Engineer: The target is a zinc finger CHC2-type domain-containing protein from the SAR202 cluster: MSHDLIASIEKEIWNRCGGDPWSRNGELRFLCPAHEDTKPSARWNQQKKVWYCDACGTGGGFIDLAKRFEIETPVRTSK

The starting binder is a nanobody, numbered sequentially along its chain: DVQLQASGGGSVQAGGSLRLSCVASQNIFDNYLMGWYRQVPGSQRERVALISSYYSELAGSVEGRFTISRDNAKNSIYLQMNNLKPEDSAVYYCRATDDDDYWGQGTQVTVSS

Predicted complex (target, then binder):
């Protein structure tokens, strides 16, 4: 169940990477969904399943990112 | 320092199958984006398939015929190539990225009609 959600998140990250996807220090880079930017300022940590934008300071867990990508999630709140 | 070893190339008749393997010198799946590329002489390297921790994608020209997969216990990714066509003939390279690009040695695939 969570693997399907993570796969959907990573698919959308790939769509937002501004070119070929790449990893830096274990993190995929992508255009932040929380602000307008021309550079992929957001990072997704594949191991910890969290994200953060270096430009605007927004971040969270994978449920937060899934909601921002408008991917259907099974939880109403997260711990 | 990641070292990548690609294998499994060879000659096969059209319609045949091959399975390419790429073994990494250390655990690659928690931290890396991995993939397969191919190149014929006189052309640019073409992306064939990419895989991250949970998501993978194939180039449209091979979708439905090729499958990319991973085996974390063996630090390996694989490219299963079915229904091979002469236009699939190329040197195939595996790639891993984390800060730097790491490329394996190419493995030749030759498909005869």
């Amino acid at each position: 169940m969570s693997h399907d959600l993570i796969a959907s998140i990573e698919k959308e990250i790939w769509n937002r990477c501004g070119g070929d996807p790449w990893s830096r220090n274990g993190e995929l880079r992508f255009l932040c969904p929380a602000h307008e930017d021309t550079k992929p300022s957001a990072r997704w940590n594949q191991q910890k399943k969290v994200w953060y934008c270096d430009a605007c300071g927004t971040g969270g867990g994978f449920i937060d990112l899934a909601k921002r990508f408008e991917i259907e999630t099974p939880v109403r709140t997260s711990k | 320092d990641v070292q990548l070893q690609a294998s499994g190339g060879g000659s096969v008749q059209a319609g045949g199958s091959l399975r390419l393997s790429c073994v990494a010198s250390q655990n690659i799946f928690d931290n890396y984006l991995m993939g397969w590329y191919r190149q014929v002489p006189g052309s640019q390297r073409e992306r064939v398939a990419l895989i991250s921790s949970y998501y993978s994608e194939l180039a449209g020209s091979v979708e439905g015929r090729f499958t990319i997969s991973r085996d974390n216990a063996k630090n390996s990714i694989y490219l299963q190539m079915n229904n091979l066509k002469p236009e699939d003939s190329a040197v195939y390279y595996c790639r891993a990225t984390d800060d730097d690009d790491y490329w394996g040695q190419g493995t030749q695939v030759t498909v005869s009609s």

Where does it sit?

Analyst: Its CDR2 loop lies against a target helix bearing Glu10 and Trp14, while CDR1 and CDR3 reach the strands and loops around target Pro21 to Gly26 and Gln47. All structures and binding effects here are computed estimates, untested by experiment.

Engineer: Take the binder edits Leu50Val and Asp98Tyr. Leu50 rests against target Trp14 and Pro21, and Asp98 hydrogen-bonds to the target backbone at Asn25 and Gly26. Does this mutant hold on more tightly?

Analyst: Seemingly not; its predicted grip loosens greatly. No reliable pose emerges, so contacts cannot say which edit is responsible. The start remains our reference, the best design so far.

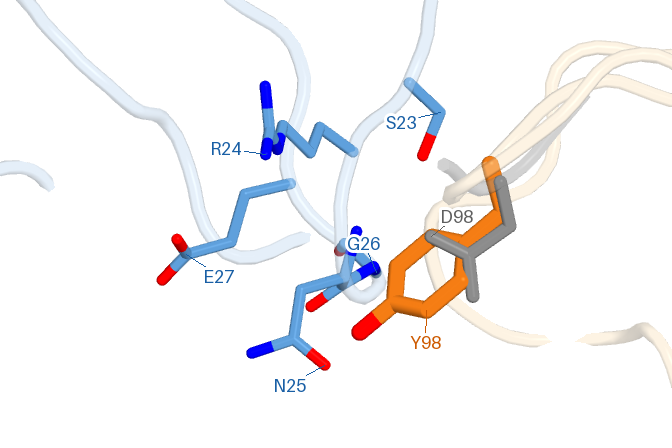
Asp98Tyr is overlaid on the earlier pose, with the old side chain gray, the new one orange and target Ser23 to Glu27 blue. The close-ups each come from a single predicted structure, whose polar contacts are dashed; the text follows the consensus of the predictions, so the two can differ.

Engineer: Consider Asn31Asp, Ser52Ile and Tyr54Ser. Asn31 touches target Gly26, Ser52 hydrogen-bonds to target Glu10, and Tyr54 lies along the helix. Does binding improve on the reference?

Analyst: No, predicted binding declines sharply. The placement is uncertain, though losing Tyr54's broad ring may contribute.

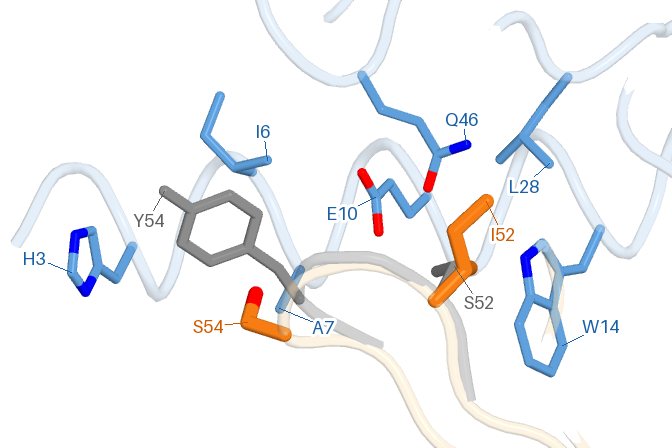
Tyr54Ser and Ser52Ile are overlaid on the earlier pose near target Ile6, Glu10 and Trp14.

Engineer: Is Tyr55Trp with Asp98His worth pursuing? Tyr55 nestles against target Glu10, Lys11 and Trp14, and Asp98 holds the target's Asn25 loop.

Analyst: No, it is predicted to bind far worse. There is no dependable pose to explain why.

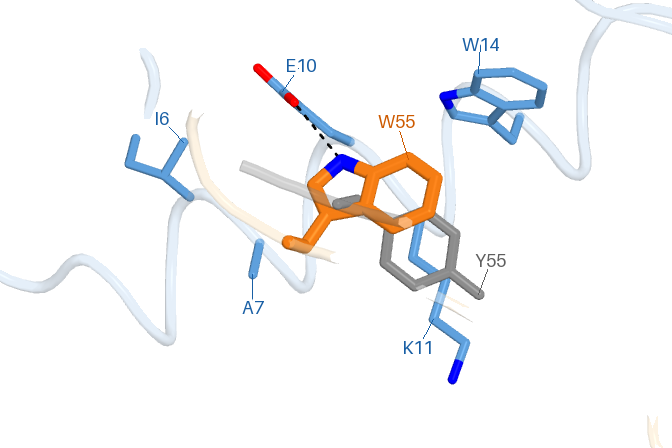
Tyr55Trp appears beside target Glu10, Lys11 and Trp14.

Engineer: Now Ser52Leu and Thr97Leu. Ser52 meets target Glu10 and Trp14, while Thr97 only grazes target Trp22 and Ser23. Is the hold tighter?

Analyst: Seemingly yes, by a large predicted margin, and this becomes the reference. Leu52 gives up a hydrogen bond but fits against target Glu10, Trp14 and Leu28; Leu97 stays peripheral. Covering that largely nonpolar patch probably helps, although neither edit is isolated and the mutant with a similarly greasy Ile52 fares poorly.

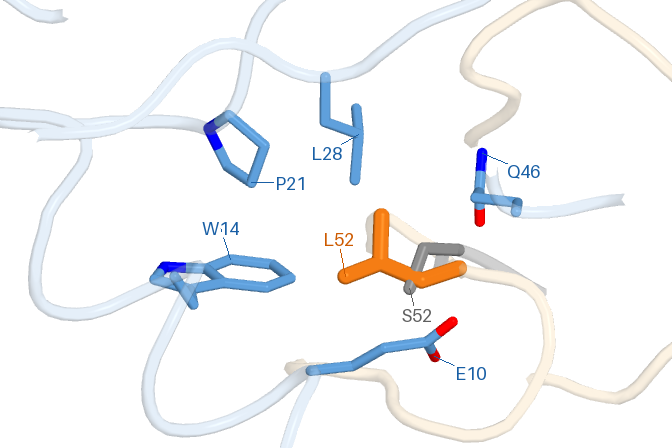
Ser52Leu appears beside target Glu10, Trp14 and Leu28.

Engineer: In Leu50Val with Ser53Arg, the old leucine touches target Trp14, Asp20 and Pro21, and the serine hydrogen-bonds to target Glu10 and Gln46. Does binding improve?

Analyst: No, modeled binding falls steeply. Val50 reaches only Trp14, and Arg53 comes close to target Lys49, where the positive charges may repel.

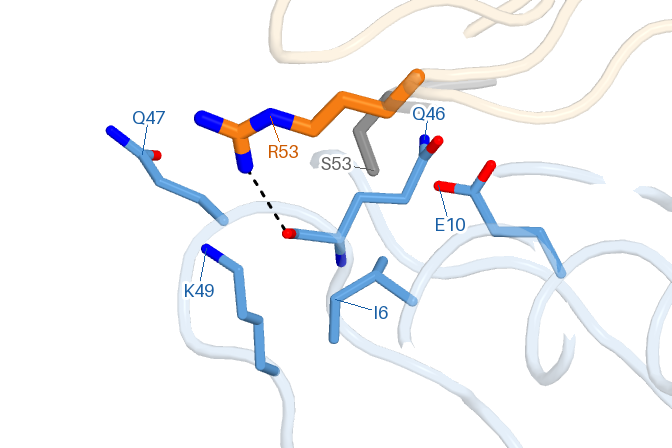
Ser53Arg is shown with target Glu10, Gln46 and Lys49.

Engineer: Ser53Lys and Tyr55Lys replace that serine and the ring lying against target Lys11 and Trp14. Is this mutant worth pursuing?

Analyst: No, it is expected to bind much worse, and has no convincing pose. Added positive charge may sit badly near target Lys11 and Lys49.

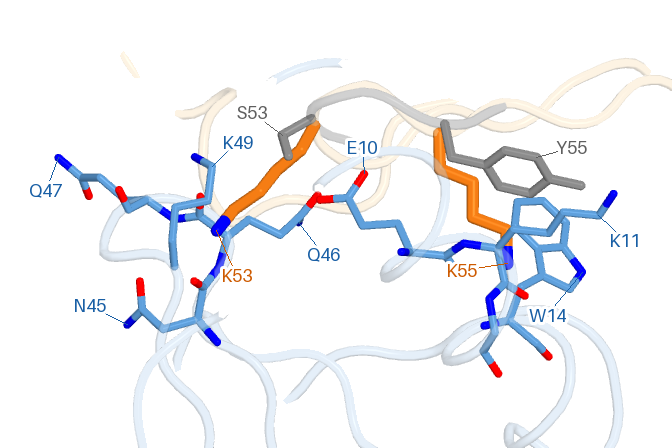
Tyr55Lys and Ser53Lys are overlaid on the earlier pose near target Glu10, Lys11 and Lys49.

Engineer: What about Leu52Tyr and Glu57Met? Both old residues touch target Trp14, and Leu52 also meets target Glu10 and Leu28. Does the grip tighten?

Analyst: Seemingly not; the computed grip is far looser. The pose is unresolved, but tyrosine may be too bulky for leucine's place.

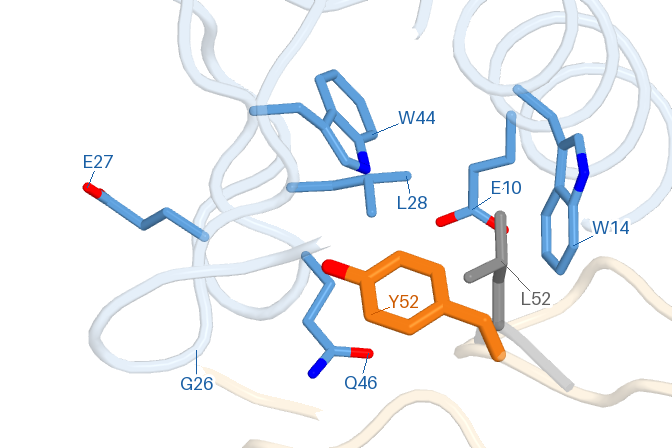
Leu52Tyr appears with target Glu10, Trp14 and Leu28.

Engineer: Leu52Thr and Leu97Ser alter that same leucine and the one grazing target Ser23. Does binding improve on the reference?

Analyst: No, predicted binding drops heavily, with no trustworthy placement. A short, polar threonine may cover the nonpolar patch poorly.

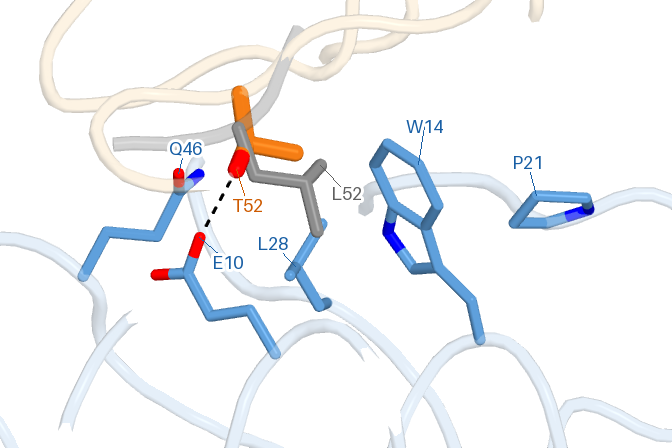
Leu52Thr appears with target Trp14, Pro21 and Leu28.

Engineer: Is Asp30Asn with Leu33Ile worth pursuing? Asp30 leans on target Gln47, and Leu33 on target Pro21.

Analyst: Yes, it is predicted to bind better, and both edits join the reference. Asn30 keeps its contact, while Ile33 meets target Pro21, Trp22, Ser23 and Leu28. Branching nearer the backbone may suit this surface, though removing the charge at position 30 could also matter.

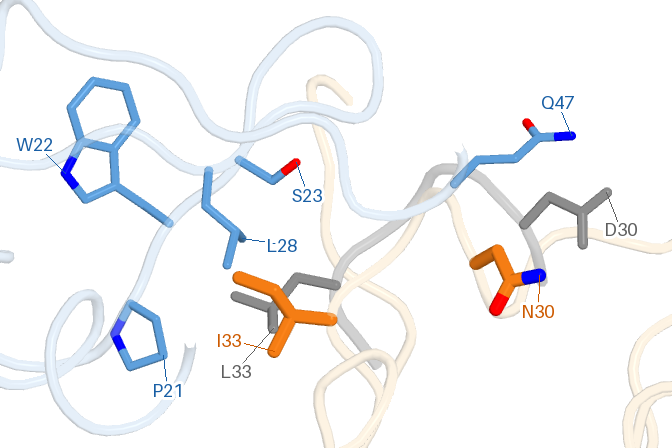
Leu33Ile and Asp30Asn are shown with target Pro21, Trp22, Leu28 and Gln47.

Engineer: Take Tyr32Gln and Asp99Glu. Tyr32 skims target Gln46; Asp99 forms a salt bridge with target Arg24 and hydrogen-bonds to the neighboring Asn25 backbone. Is the hold tighter?

Analyst: Seemingly not; the modeled hold is much weaker. Gln32 stays marginal, and Glu99 merely brushes target Ser23. The charge is unchanged, so aspartate's shorter reach may be what suits this loop.

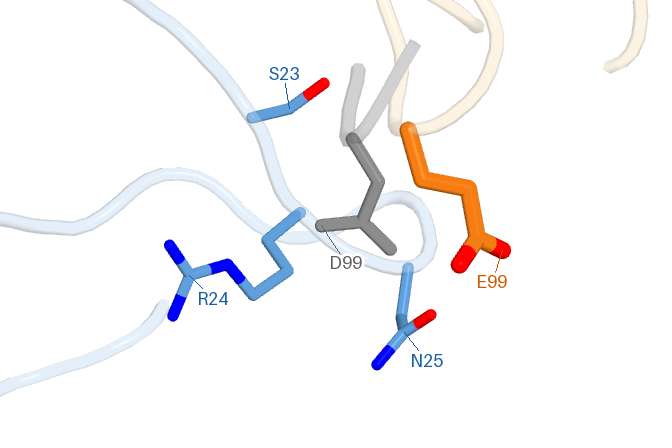
Asp99Glu appears beside target Ser23, Arg24 and Asn25.

Engineer: Now Leu50Val, Ser53Arg and Asp98Tyr together. Leu50 touches target Trp14 and Pro21, Ser53 bonds to target Glu10 and Gln46, and Asp98 hydrogen-bonds along target Ser23 to Gly26. Does binding improve?

Analyst: No, predicted binding declines. Val50 loses Pro21, Arg53 hardly engages, and Tyr98 retains a backbone bond to Ser23 and contact with Gly26. The lost hydrogen bonds may account for it.

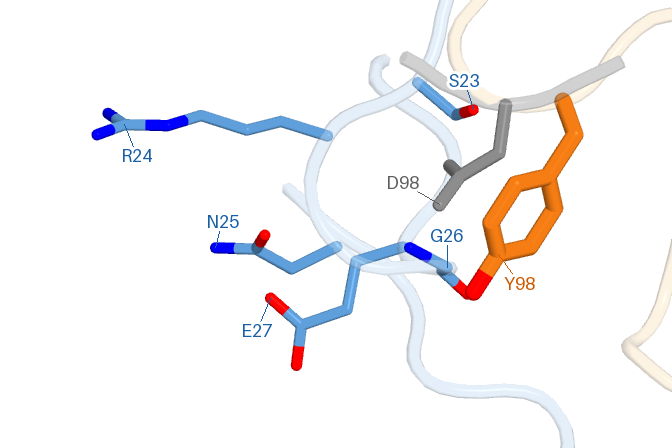
Asp98Tyr is shown along target Ser23 to Glu27.

Engineer: Is just Leu50Val with Ser53Arg worth pursuing on this reference, starting from those same contacts?

Analyst: No, it is computed to bind far worse. Val50 again touches only target Trp14. Arg53 rests on target Gln46 without serine's hydrogen bonds, suggesting a poor fit for a long side chain.

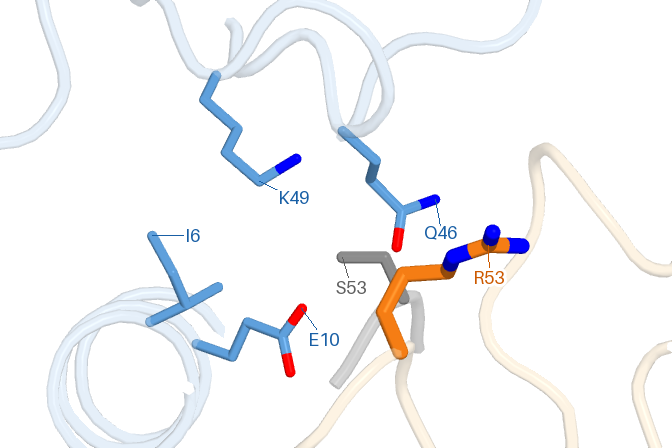
Ser53Arg appears near target Glu10, Gln46 and Lys49.

Engineer: And Ser53Arg with Asp98Tyr, replacing those hydrogen-bonding residues while keeping Leu50? Does it hold more tightly?

Analyst: Seemingly not; its predicted grip slackens greatly. Arg53 bonds to the target's Gln46 backbone but approaches its Lys49, and Tyr98 touches target Asn25 and Gly26 without hydrogen bonds. The contacts do not explain why both pairs suffer more than the triple.

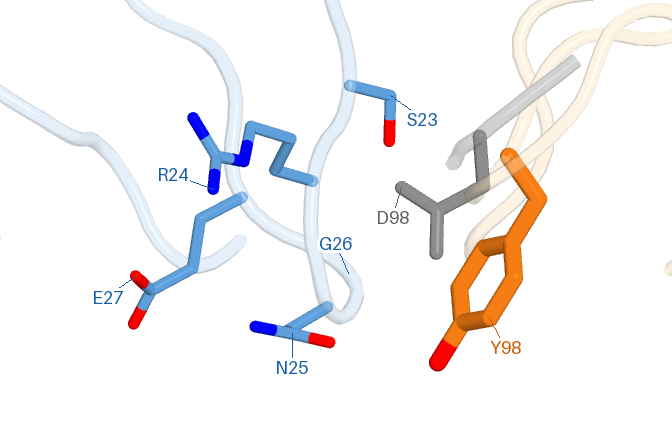
Asp98Tyr appears beside target Arg24, Asn25 and Gly26.

Engineer: Consider Leu50Val, Tyr54His and Asp98Tyr. Leu50 and Asp98 start as before, and Tyr54 contacts target His3, Ile6, Ala7, Glu10 and Lys49. Does binding improve?

Analyst: Yes, predicted binding improves, making this the reference. His54 keeps Ile6, Ala7 and the backbone bond to Glu10; Val50 touches target Trp14, and Tyr98 target Gly26. Binder Asn31 gains hydrogen bonds to target Gly26, Asn45 and Gln46, which may outweigh the lost contacts. No single edit earns the credit, but Val50 and Tyr98 are evidently tolerable here, casting suspicion on Arg53 in the earlier triple.

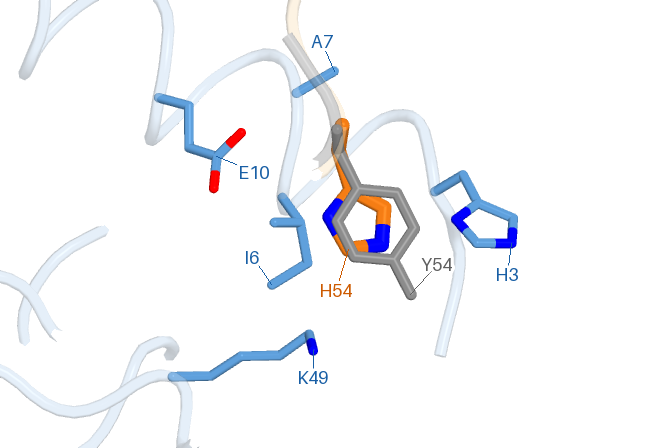
Tyr54His is shown with target His3, Ile6, Ala7 and Glu10.

Engineer: Asn31Gln, Ser53Gly and Tyr55Phe change that asparagine and two residues bonded to target Glu10. Is the mutant worth pursuing?

Analyst: No, it is expected to bind far worse. No clear pose emerges, but lengthening the amide and removing hydroxyls could disrupt closely spaced hydrogen bonds.

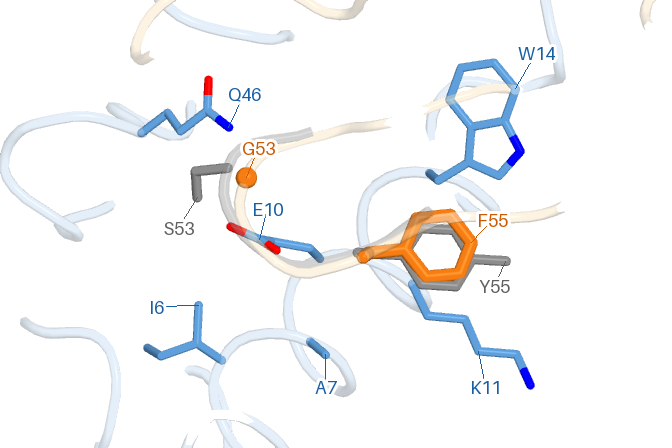
Tyr55Phe and Ser53Gly appear with target Glu10, Trp14 and Gln46.

Engineer: In Asn30Asp with Ser53Arg, the old asparagine touches target Gln47, and the serine bridges target Glu10 and Gln46. Does the grip tighten?

Analyst: Seemingly not; the modeled grip is much looser. Asp30 makes scant contact, and Arg53 lies against target Gln46 and Gln47 without bonding to Glu10. Losing that bridge is a plausible cause.

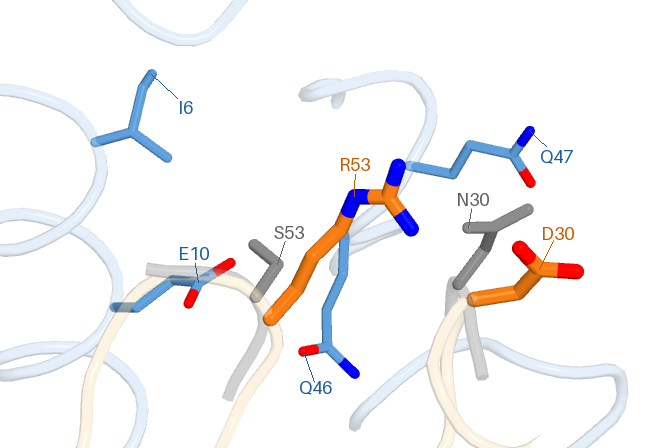
Ser53Arg and Asn30Asp appear near target Glu10, Gln46 and Gln47.

Engineer: Take Asn31Leu and Glu57Met. Asn31 hydrogen-bonds to target Gly26 and Asn45 through Gln47, while Glu57 scarcely reaches target Trp14. Does binding improve on the reference?

Analyst: No, predicted binding declines sharply. Met57 settles against Trp14, but Leu31 touches only Gln47. Leucine's side chain cannot hydrogen-bond, which probably costs more than methionine adds.

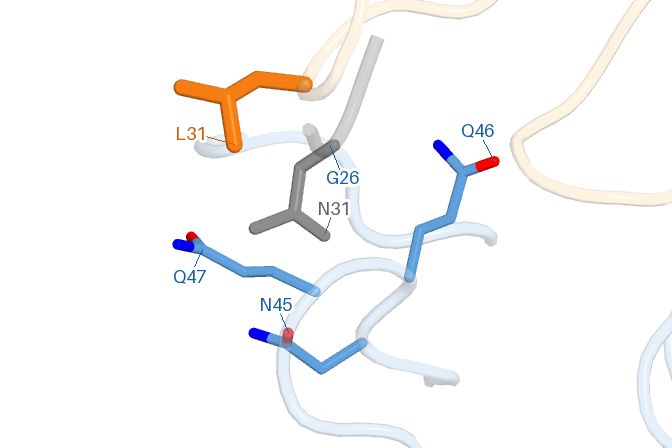
Asn31Leu is shown with target Gly26, Asn45, Gln46 and Gln47.

Engineer: Is Leu52Asn with Asp99Trp worth pursuing? Leu52 presses on target Glu10 and Trp14, and Asp99 hydrogen-bonds along target Ser23 to Gly26.

Analyst: No, it is predicted to bind much worse, with no reliable pose. A polar amide on the nonpolar patch and a bulky ring at the polar loop may both be mismatched.

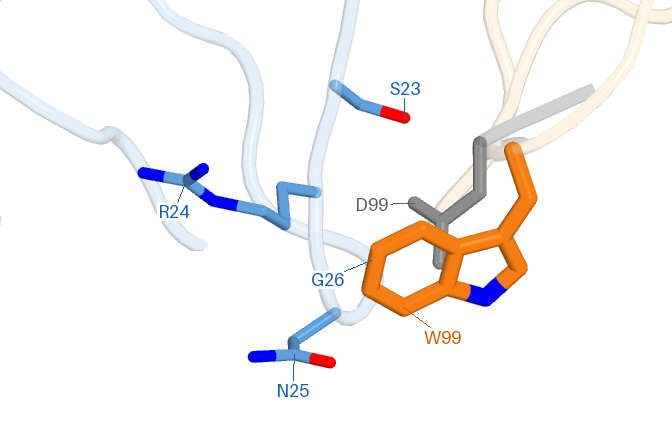
Asp99Trp is overlaid on the earlier pose beside target Ser23 to Gly26.

Engineer: Which design is best overall?

Analyst: The one carrying Asp30Asn, Leu33Ile, Leu50Val, Ser52Leu, Tyr54His, Thr97Leu and Asp98Tyr. It has a confidently modeled interface and is predicted to bind far better than the start: DVQLQASGGGSVQAGGSLRLSCVASQNIFNNYIMGWYRQVPGSQRERVAVILSHYSELAGSVEGRFTISRDNAKNSIYLQMNNLKPEDSAVYYCRALYDDDYWGQGTQVTVSS

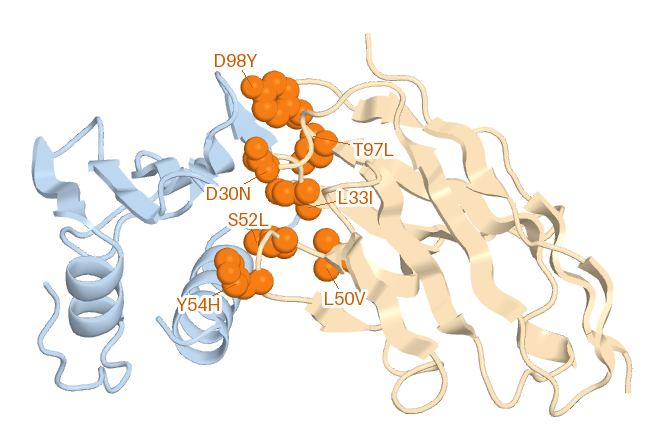
The final complex shows the target in pale blue and the binder in pale orange, with side chains that differ from the start as orange spheres.

Engineer: So what does this target want from a binder?

Analyst: The predictions favor nonpolar cover over target Trp14, supplied by binder Ile33, Val50, Leu52 and Tyr55, with a ring at position 54 against target Ile6 and Ala7. Around that, they favor short polar side chains: binder Ser53 bridging target Glu10 and Gln46, binder Asn31 bonding to target Gly26 and Asn45 through Gln47, and binder Asp99 holding target Ser23 to Gly26.

Because the edits come in groups, each preference is an inference. With that caveat, the predictions argue against long, positive side chains at binder position 53, polar or aromatic replacements for Leu52, and longer or greasier substitutes for Asn31 and Asp99.